# A nanobody against a putative bacterial pterin-4-alpha-carbinolamine dehydratase

The nanobody covers a surface of helices and adjoining loops on this putative dehydratase, where charged side chains surround a few nonpolar ones. All structures here are models, and every effect on binding is a computed estimate that no experiment has tested.

Target sequence: MGTGTHQPLTSQRCEACRRDSPRVTADEVSALKPQIPGWELLERDGVDRLEREYKFRDFASALAFTNRIGELAEGEGHHPRVVTEWGKVGVAWWTHKIRGLHRNDFIMAAKTDEIADQLYP

Starting nanobody: QVQLAETGGGLVQPGGARTLSCAASESNIRLARMGWYRQAPGKPRELVAEIFWFGLTFYGDSLKGRFTISRDNAANTVNLQMNNLAPEDTALYYCNAIRLIDDDPEVYWGQGTQVTVSS

Folding the sequences together gives this model.
């Protein structure tokens, strides 16, 4: 039975993260991943991260989405890799200090999804 | 050492409206986020709304459309317009603000202002 953590990730905020903070465990991923079903957990260059690609009608729409992600990142103090192309935006979240995934990355992925919904419901 | 002062709480009839306001003690610092949380008796504290420096907003479930958050960056003030209030909106409403120091959050809370919706 699910207990305890039914609070939406979009209602949470990023926490301070230290170099010795632990990475998310497999159990934590199992609890959090269902809130961000469109994101892939994958490894690049030894670092686990969350990735998603969003599609848009044109470059202007892709750029608007990119700028809102930037605003989120600056306001949370946690920053992604964003690749903006005509008609699509690729977004990757991970925590550089720990070279892997922290709960913060799941919060940011969920908020990234919310931004997409706000702009193009 | 930022202090947050909430105003605008009180008693309101069902269907009514109310605006909460919160001001930071220092207007010359950048607060990356300002917002409102609420706590009803016997319930956990929950997000009502938050607004980022350039206007990005997030709302608690089912509150968008009834509640609207806005901010004045020059004054470091945030307002919450609450419409069509119902008894389930009765809660202690807390102003919250976050300042980033080298991307690490410093979190500030107000003392809370009570909103009570009763017939």
């Amino acid at each position: 039975m699910g207990t305890g953590t039914h609070q939406p990730l979009t209602s949470q905020r990023c926490e301070a993260c230290r170099r010795d903070s632990p990475r998310v465990t497999a159990d934590e991923v199992s609890a959090l991943k269902p809130q961000i079903p469109g994101w892939e957990l994958l490894e690049r260059d030894g670092v686990d991260r969350l990735e998603r690609e969003y599609k848009f009608r044109d470059f202007a729409s892709a750029l608007a989405f990119t700028n809102r992600i930037g605003e989120l990142a600056e306001g949370e103090g946690h920053h992604p890799r964003v690749v903006t192309e005509w008609g699509k935006v690729g977004v990757a979240w991970w925590t550089h200090k720990i070279r892997g995934l922290h709960r913060n990355d799941f919060i940011m992925a969920a908020k990234t999804d919310e931004i997409a919904d706000q702009l193009y419901p | 050492q930022v202090q947050l002062a909430e105003t605008g709480g009180g008693l309101v009839q069902p269907g009514g409206a109310r605006t909460l306001s919160c001001a930071a003690s220092e207007s010359n610092i950048r607060l990356a986020r300002m917002g409102w949380y609420r706590q009803a008796p016997g319930k956990p504290r929950e997000l009502v709304a938050e607004i980022f420096w350039f206007g990005l907003t997030f709302y608690g479930d089912s509150l968008k459309g009834r509640f609207t958050i806005s901010r004045d960056n020059a004054a470091n003030t945030v307002n919450l317009q609450m419409n069509n209030l119902a008894p389930e909106d009765t809660a202690l409403y807390y102003c919250n603000a976050i300042r980033l120091i080298d991307d690490d959050p410093e979190v500030y809370w107000g003392q809370g202002t009570q909103v009570t919706v009763s017939s």

Residues are numbered sequentially along each chain, without antibody numbering conventions. Substitutions are always in the binder, and each mutant is compared with its parent, the best design up to that point.

## CDR1 and CDR2 along the E71–E76 helix

Q: In CDR2, F54 rests on target E71, and the backbone of T57 hydrogen-bonds to target Q118. Is F54S/T57Y predicted to make the binder bind better?

A: No, predicted binding is far worse, and no reliable pose emerges. Losing the ring at 54 or adding bulk at 57 could be responsible.

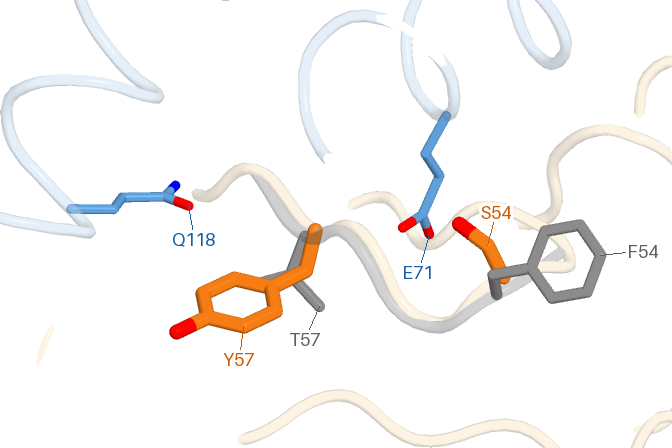
F54S/T57Y overlaid on the parent's pose near E71 and Q118, with old side chains gray, new ones orange and target residues blue. Here and below, any dashes link polar atoms that lie close in one sampled model; the text goes by what most predictions agree on, which may be fewer bonds.

Q: R33 in CDR1 forms a salt bridge with target E76, and both touches G75 and hydrogen-bonds to its backbone. It also lies near the target's positive R13 and K111. Is R33E expected to damage binding?

A: It is; predicted binding suffers badly, with no dependable pose. Glutamate might suit the positive neighbors, but repulsion from E76 probably outweighs that.

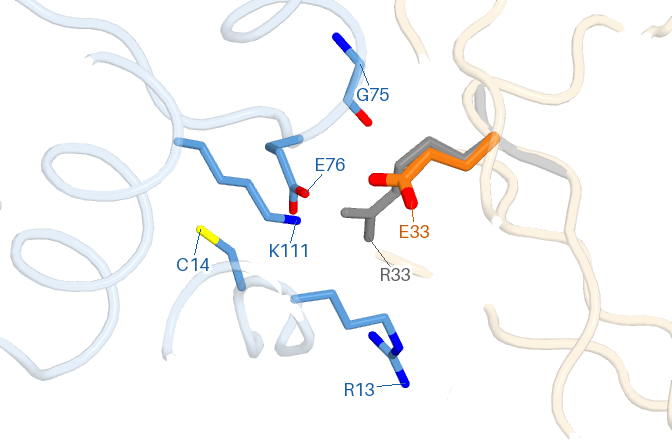
R33E with target R13, G75, E76 and K111.

Q: A32 in CDR1 touches target G75, while F52 in CDR2 lies across target L72, G75 and E76. Is A32Q/F52Y modeled as a tighter or a looser binder than the parent?

A: Tighter, and it becomes the parent. Q32 still touches G75. Y52 keeps the ring's contacts and adds hydrogen bonds to E76 and K111, while R33 is no longer close to target R13 and binder P105 leaves target E15. The added hydroxyl is a plausible source of the gain, though neither substitution is tested alone.

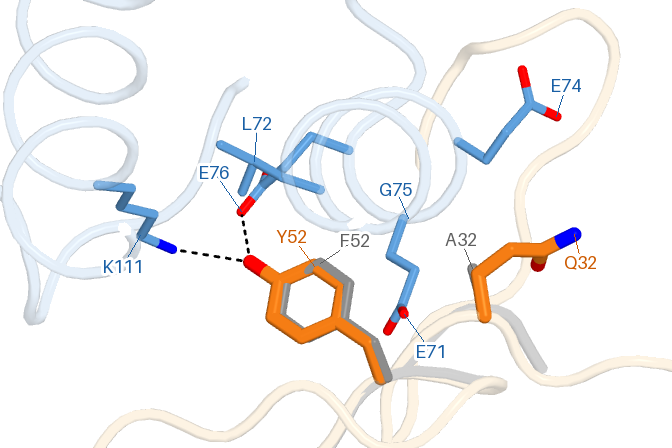
A32Q/F52Y with target L72, G75, E76 and K111.

## The CDR loops around L72 and E76

Q: I98 in CDR3 only grazes target R13. True or false: I98R would outperform the parent in predicted binding?

A: False, it is predicted to underperform. R98 gains a salt bridge with target E76 and hydrogen bonds to the backbones of C14 and E76. However, binder R33 loses its hydrogen bond to G75 and its packing against E76, and binder D103 leaves target G77. The two arginines may be competing for one site.

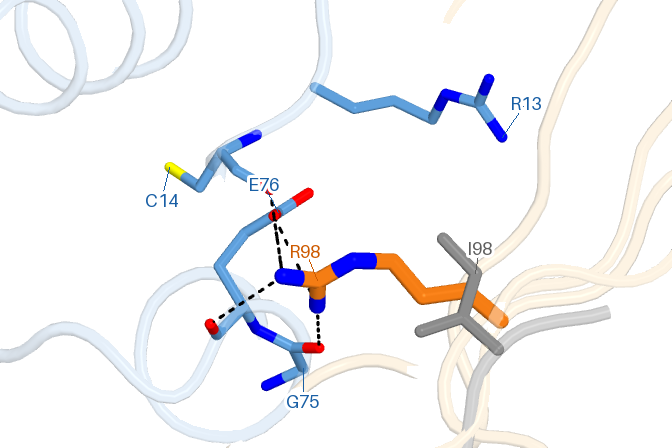
I98R with target R13, C14 and E76.

Q: In CDR2, G55 brushes target E71, and F58 sits against target L72, K111 and E114. What is the predicted net effect of G55R/F58E?

A: A large net loss, with no convincing pose. Glutamate at 58 would replace a nonpolar ring with a charge beside the acidic E114, and arginine may fit poorly where glycine allowed a tight turn. Either could be the cause.

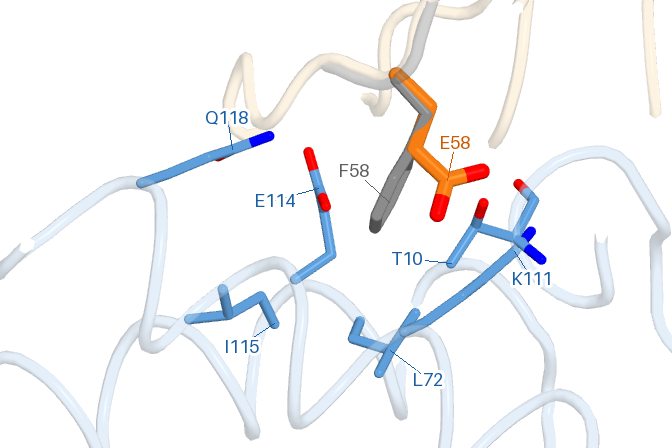
F58E overlaid on the parent's pose near target L72, K111 and E114.

Q: R33 contacts target G75 and pairs with E76, and F58 covers target L72, K111 and E114. How would you describe the predicted impact of R33Y/F58L?

A: Strongly negative, most likely; the model cannot place the binder with confidence. Tyrosine may be too bulky beside G75, or leucine too small to replace the ring at 58.

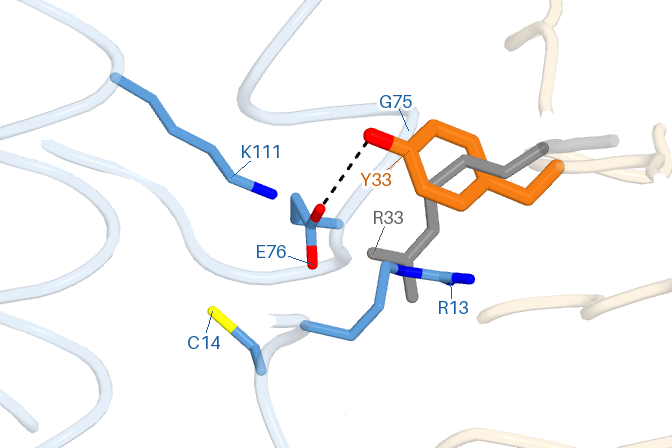
R33Y with target R13, G75, E76 and K111.

Q: Y52 covers target L72, G75 and E76 and hydrogen-bonds to E76 and K111. L100 in CDR3 also leans on G75 and E76. Does Y52I/L100I improve predicted binding?

A: No, it is predicted to bind far worse and has no trustworthy pose. Isoleucine at 52 offers neither a flat ring nor a hydroxyl, which could explain the loss, although the new branching at 100 may contribute.

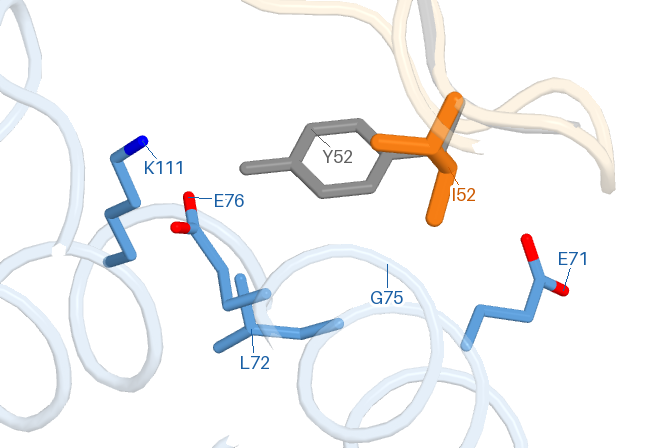
Y52I overlaid on the parent's pose near target L72, G75, E76 and K111.

Q: L56 in CDR2 nestles against target E71, L72 and I115, with a backbone hydrogen bond to E71. D103 in CDR3 touches target G77. Does L56N/D103E damage modeled binding?

A: It does, severely, and the pose becomes uncertain. A polar asparagine probably suits the nonpolar L72 and I115 poorly, but the longer acid at 103 cannot be ruled out.

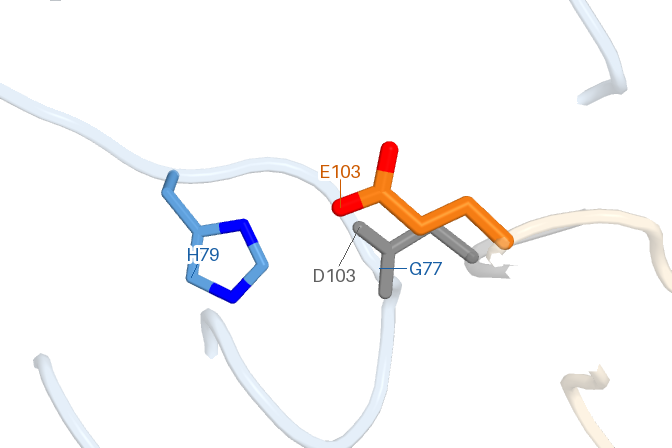
D103E overlaid on the parent's pose near target G77 and H79.

## G75 and the surrounding contacts

Q: In CDR3, L100 rests on target G75 and E76, and D104 hardly reaches target A16 and K97. Relative to the parent, is L100I/D104E expected to be tighter or looser?

A: Looser, by prediction. The longer E104 forms a salt bridge with K97, but I100 keeps only G75. A salt bridge at the rim may be worth less than the lost packing on E76, though the two effects are not separated.

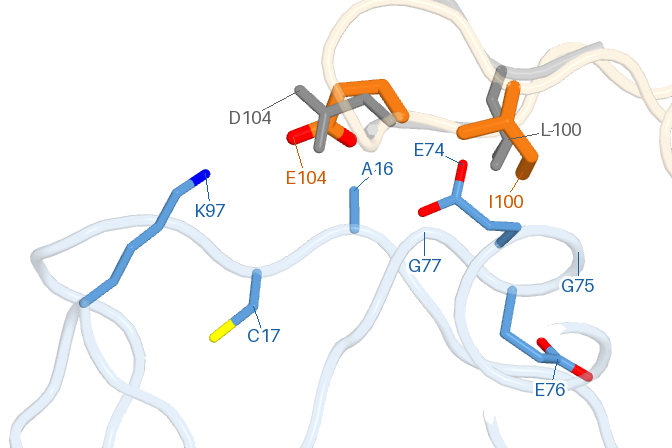
L100I/D104E with target G75, E76 and K97.

Q: R33 still bonds to target G75 and E76, close to the like charge of K111. W53 in CDR2 has no lasting contact with the target. True or false: R33I/W53Y would beat the parent in modeled binding?

A: True, it is predicted to, and it becomes the parent. I33 packs against target R13 and G75, while Y53 also stays clear of the target. R13 now forms a salt bridge with binder E50 and a hydrogen bond with binder N96, and P105 regains target E15. Removing a positive charge probably lets R13 settle against the binder, though an indirect contribution from W53Y remains possible.

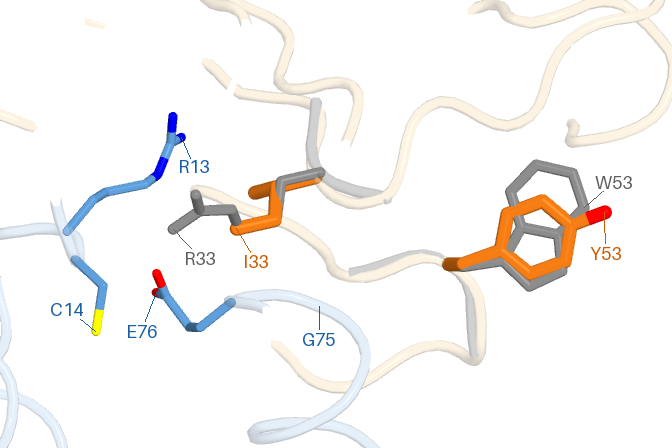
R33I/W53Y with target R13, G75 and E76.

Q: T57 hydrogen-bonds through its backbone to target Q118, and in this parent L100 rests on target E76. What net effect is computed for T57A/L100T?

A: A net loss. A57 keeps the backbone bond, and T100 trades packing on E76 for a hydrogen bond to the backbone of target G75. Binder Y52 and F54 gain contacts with target E71, while P105 loses E15. The new contacts may not repay the loss of leucine's packing, but T57A could also matter.

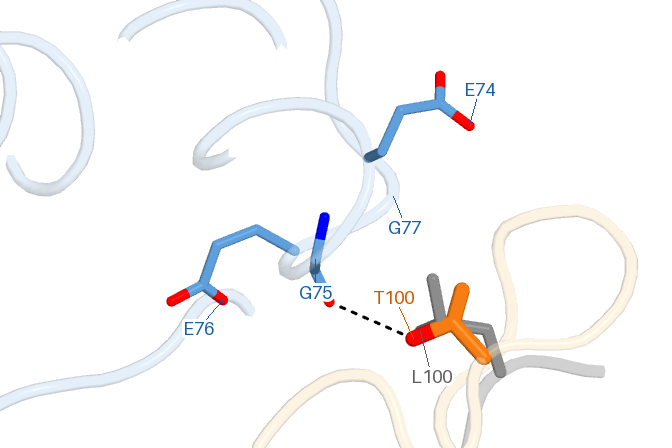
L100T with target G75, E76 and G77.

Q: Y52 lies over target L72, G75 and E76, hydrogen-bonding to E76 and K111, and L100 touches E76. What impact is expected from Y52T/L100I?

A: Very negative, most likely, with no reliable pose. Threonine has a hydroxyl but probably lacks the reach to link E76 and K111. L100I retained a pose when paired with D104E in the previous parent, which casts more suspicion on position 52.

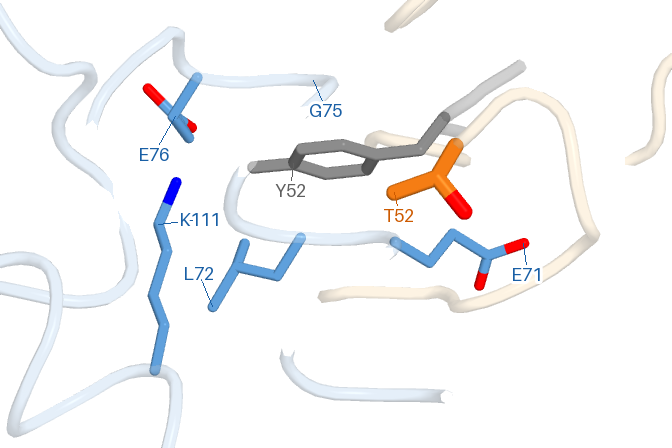
Y52T with target L72, G75, E76 and K111.

Q: Q32 touches target G75, and F58 lies against target L72, K111 and E114. Is Q32D/F58L predicted to bind better?

A: No, far worse, and the model finds no clear placement. Aspartate would bring negative charge toward an already acidic helix, while leucine may cover less of the surface under F58. Both are plausible causes.

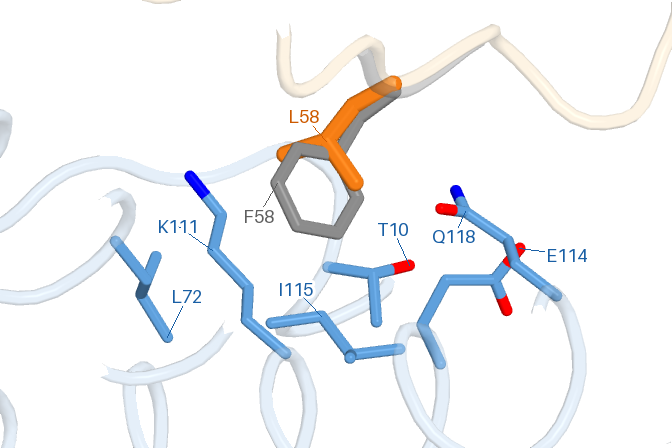
F58L overlaid on the parent's pose near target L72, K111 and E114.

Q: F58 has those same partners, and D103 touches target G77. Is F58L/D103Y expected to harm binding?

A: It is; predicted binding falls sharply, again without a credible pose. Every mutant containing F58L fares this way, which suggests that the ring matters. Each carries a second substitution, however, and here tyrosine could also crowd G77.

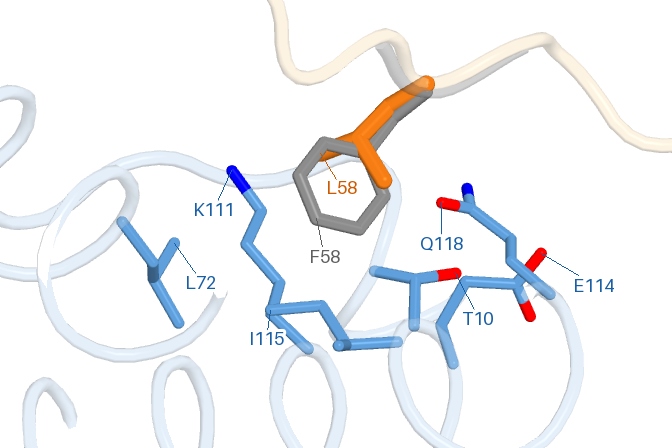
F58L overlaid on the parent's pose, with target L72, K111, E114 and I115.

## From the R13 loop to E71

Q: With isoleucine at binder position 33, I98 packs against target R13. Is I98R a tighter or a looser binder than this parent in the model?

A: Neither; predicted affinity is about the same, and the parent stays. R98 again pairs with target E76 and hydrogen-bonds to the backbones of C14 and E76, but binder D103 and P105 lose their contacts with G77 and E15. Without R33 as a rival, the gains and losses seem to cancel.

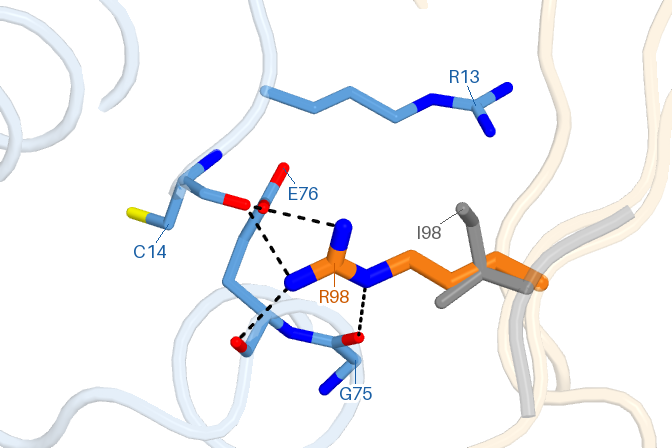
I98R with target R13, C14, G75 and E76.

Q: N96, at the base of CDR3, hydrogen-bonds to target R13. True or false: N96D would outperform the parent in predicted binding?

A: True, it is predicted to, and it becomes the parent. D96 turns the hydrogen bond into a salt bridge. Aspartate has nearly the same shape as asparagine, so it probably adds attraction to R13 without disturbing the fit.

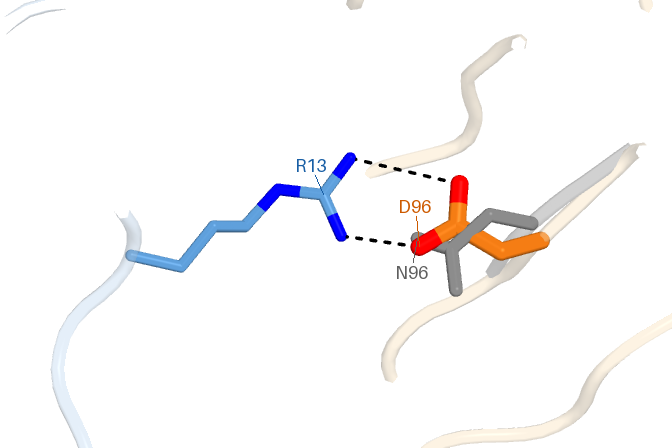
N96D with target R13.

Q: L100 rests against target E76. What is the modeled net effect of L100F?

A: A large net loss. F100 touches both E76 and G77, but binder D103 loses G77 and P105 loses target E15. The larger ring probably nudges the rest of CDR3 out of place.

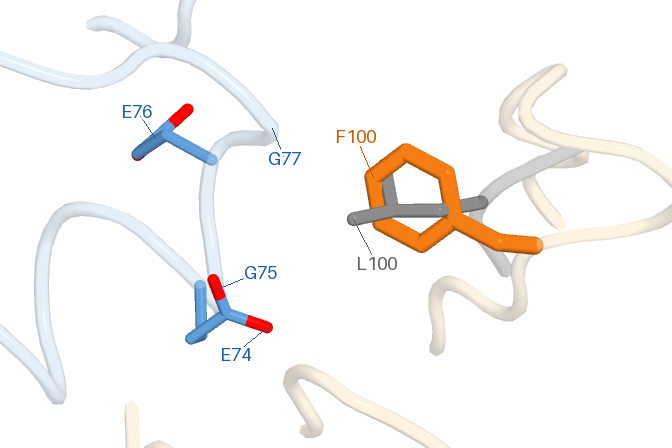
L100F with target G75, E76 and G77.

Q: F54 lies against target E71. How would you describe the predicted impact of F54V?

A: Strongly negative, most likely. V54 still touches E71, and binder E50 gains packing against target R13, so the contacts do not explain the drop. The ring may cover E71 more fully or help shape CDR2, which would also fit the F54S/T57Y result.

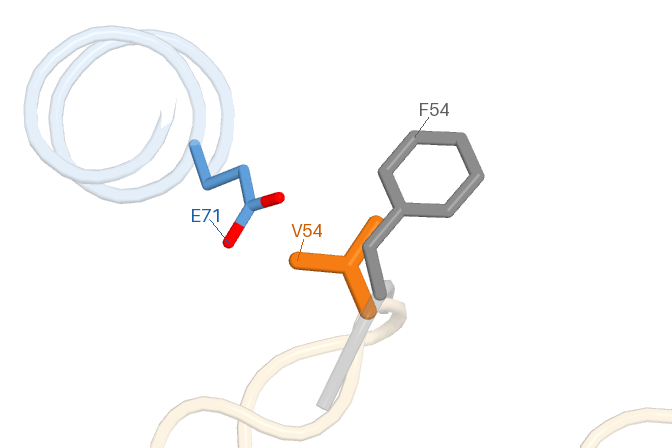
F54V with target E71.

## The interface as a whole

The best design carries A32Q/R33I/F52Y/W53Y/N96D. It has a confidently modeled interface and is predicted to bind far better than the starting nanobody.

Final nanobody: QVQLAETGGGLVQPGGARTLSCAASESNIRLQIMGWYRQAPGKPRELVAEIYYFGLTFYGDSLKGRFTISRDNAANTVNLQMNNLAPEDTALYYCDAIRLIDDDPEVYWGQGTQVTVSS

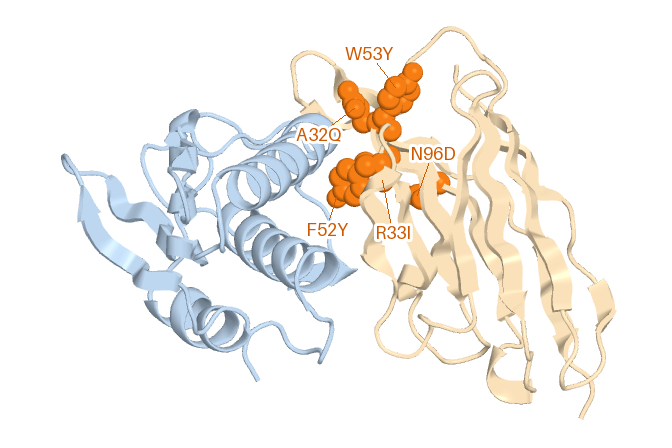
The final complex, with the target pale blue, the binder pale orange and side chains that differ from the start shown as orange spheres.

Along the target's helices, the predictions favor aromatic and nonpolar side chains in CDR2. Binder Y52 covers L72, G75 and E76 and hydrogen-bonds to E76 and K111. F54 rests on E71, L56 reaches L72 and I115, and F58 covers L72, K111 and E114. The preference at 54 rests on a single substitution, while those at 52, 56 and 58 are inferred from pairs.

Around target R13, the predictions favor acids supported by nonpolar packing. Binder E50 and D96 form salt bridges with it, E50 also pairs with K111, and Y37, I33 and I98 pack against the arginine. In CDR3, they favor keeping leucine at 100 against E76, with D103 on G77 and P105 on E15 and A16.

The models argue against an acid at 33, a smaller side chain at 54, a bulky ring at 100 and arginines at both 33 and 98. Removing the rings at 52 or 58 also looks risky. Above all, the predictions favor new polar contacts that fit the existing packing, since salt bridges and hydrogen bonds that come with lost contacts elsewhere tend to bring no gain.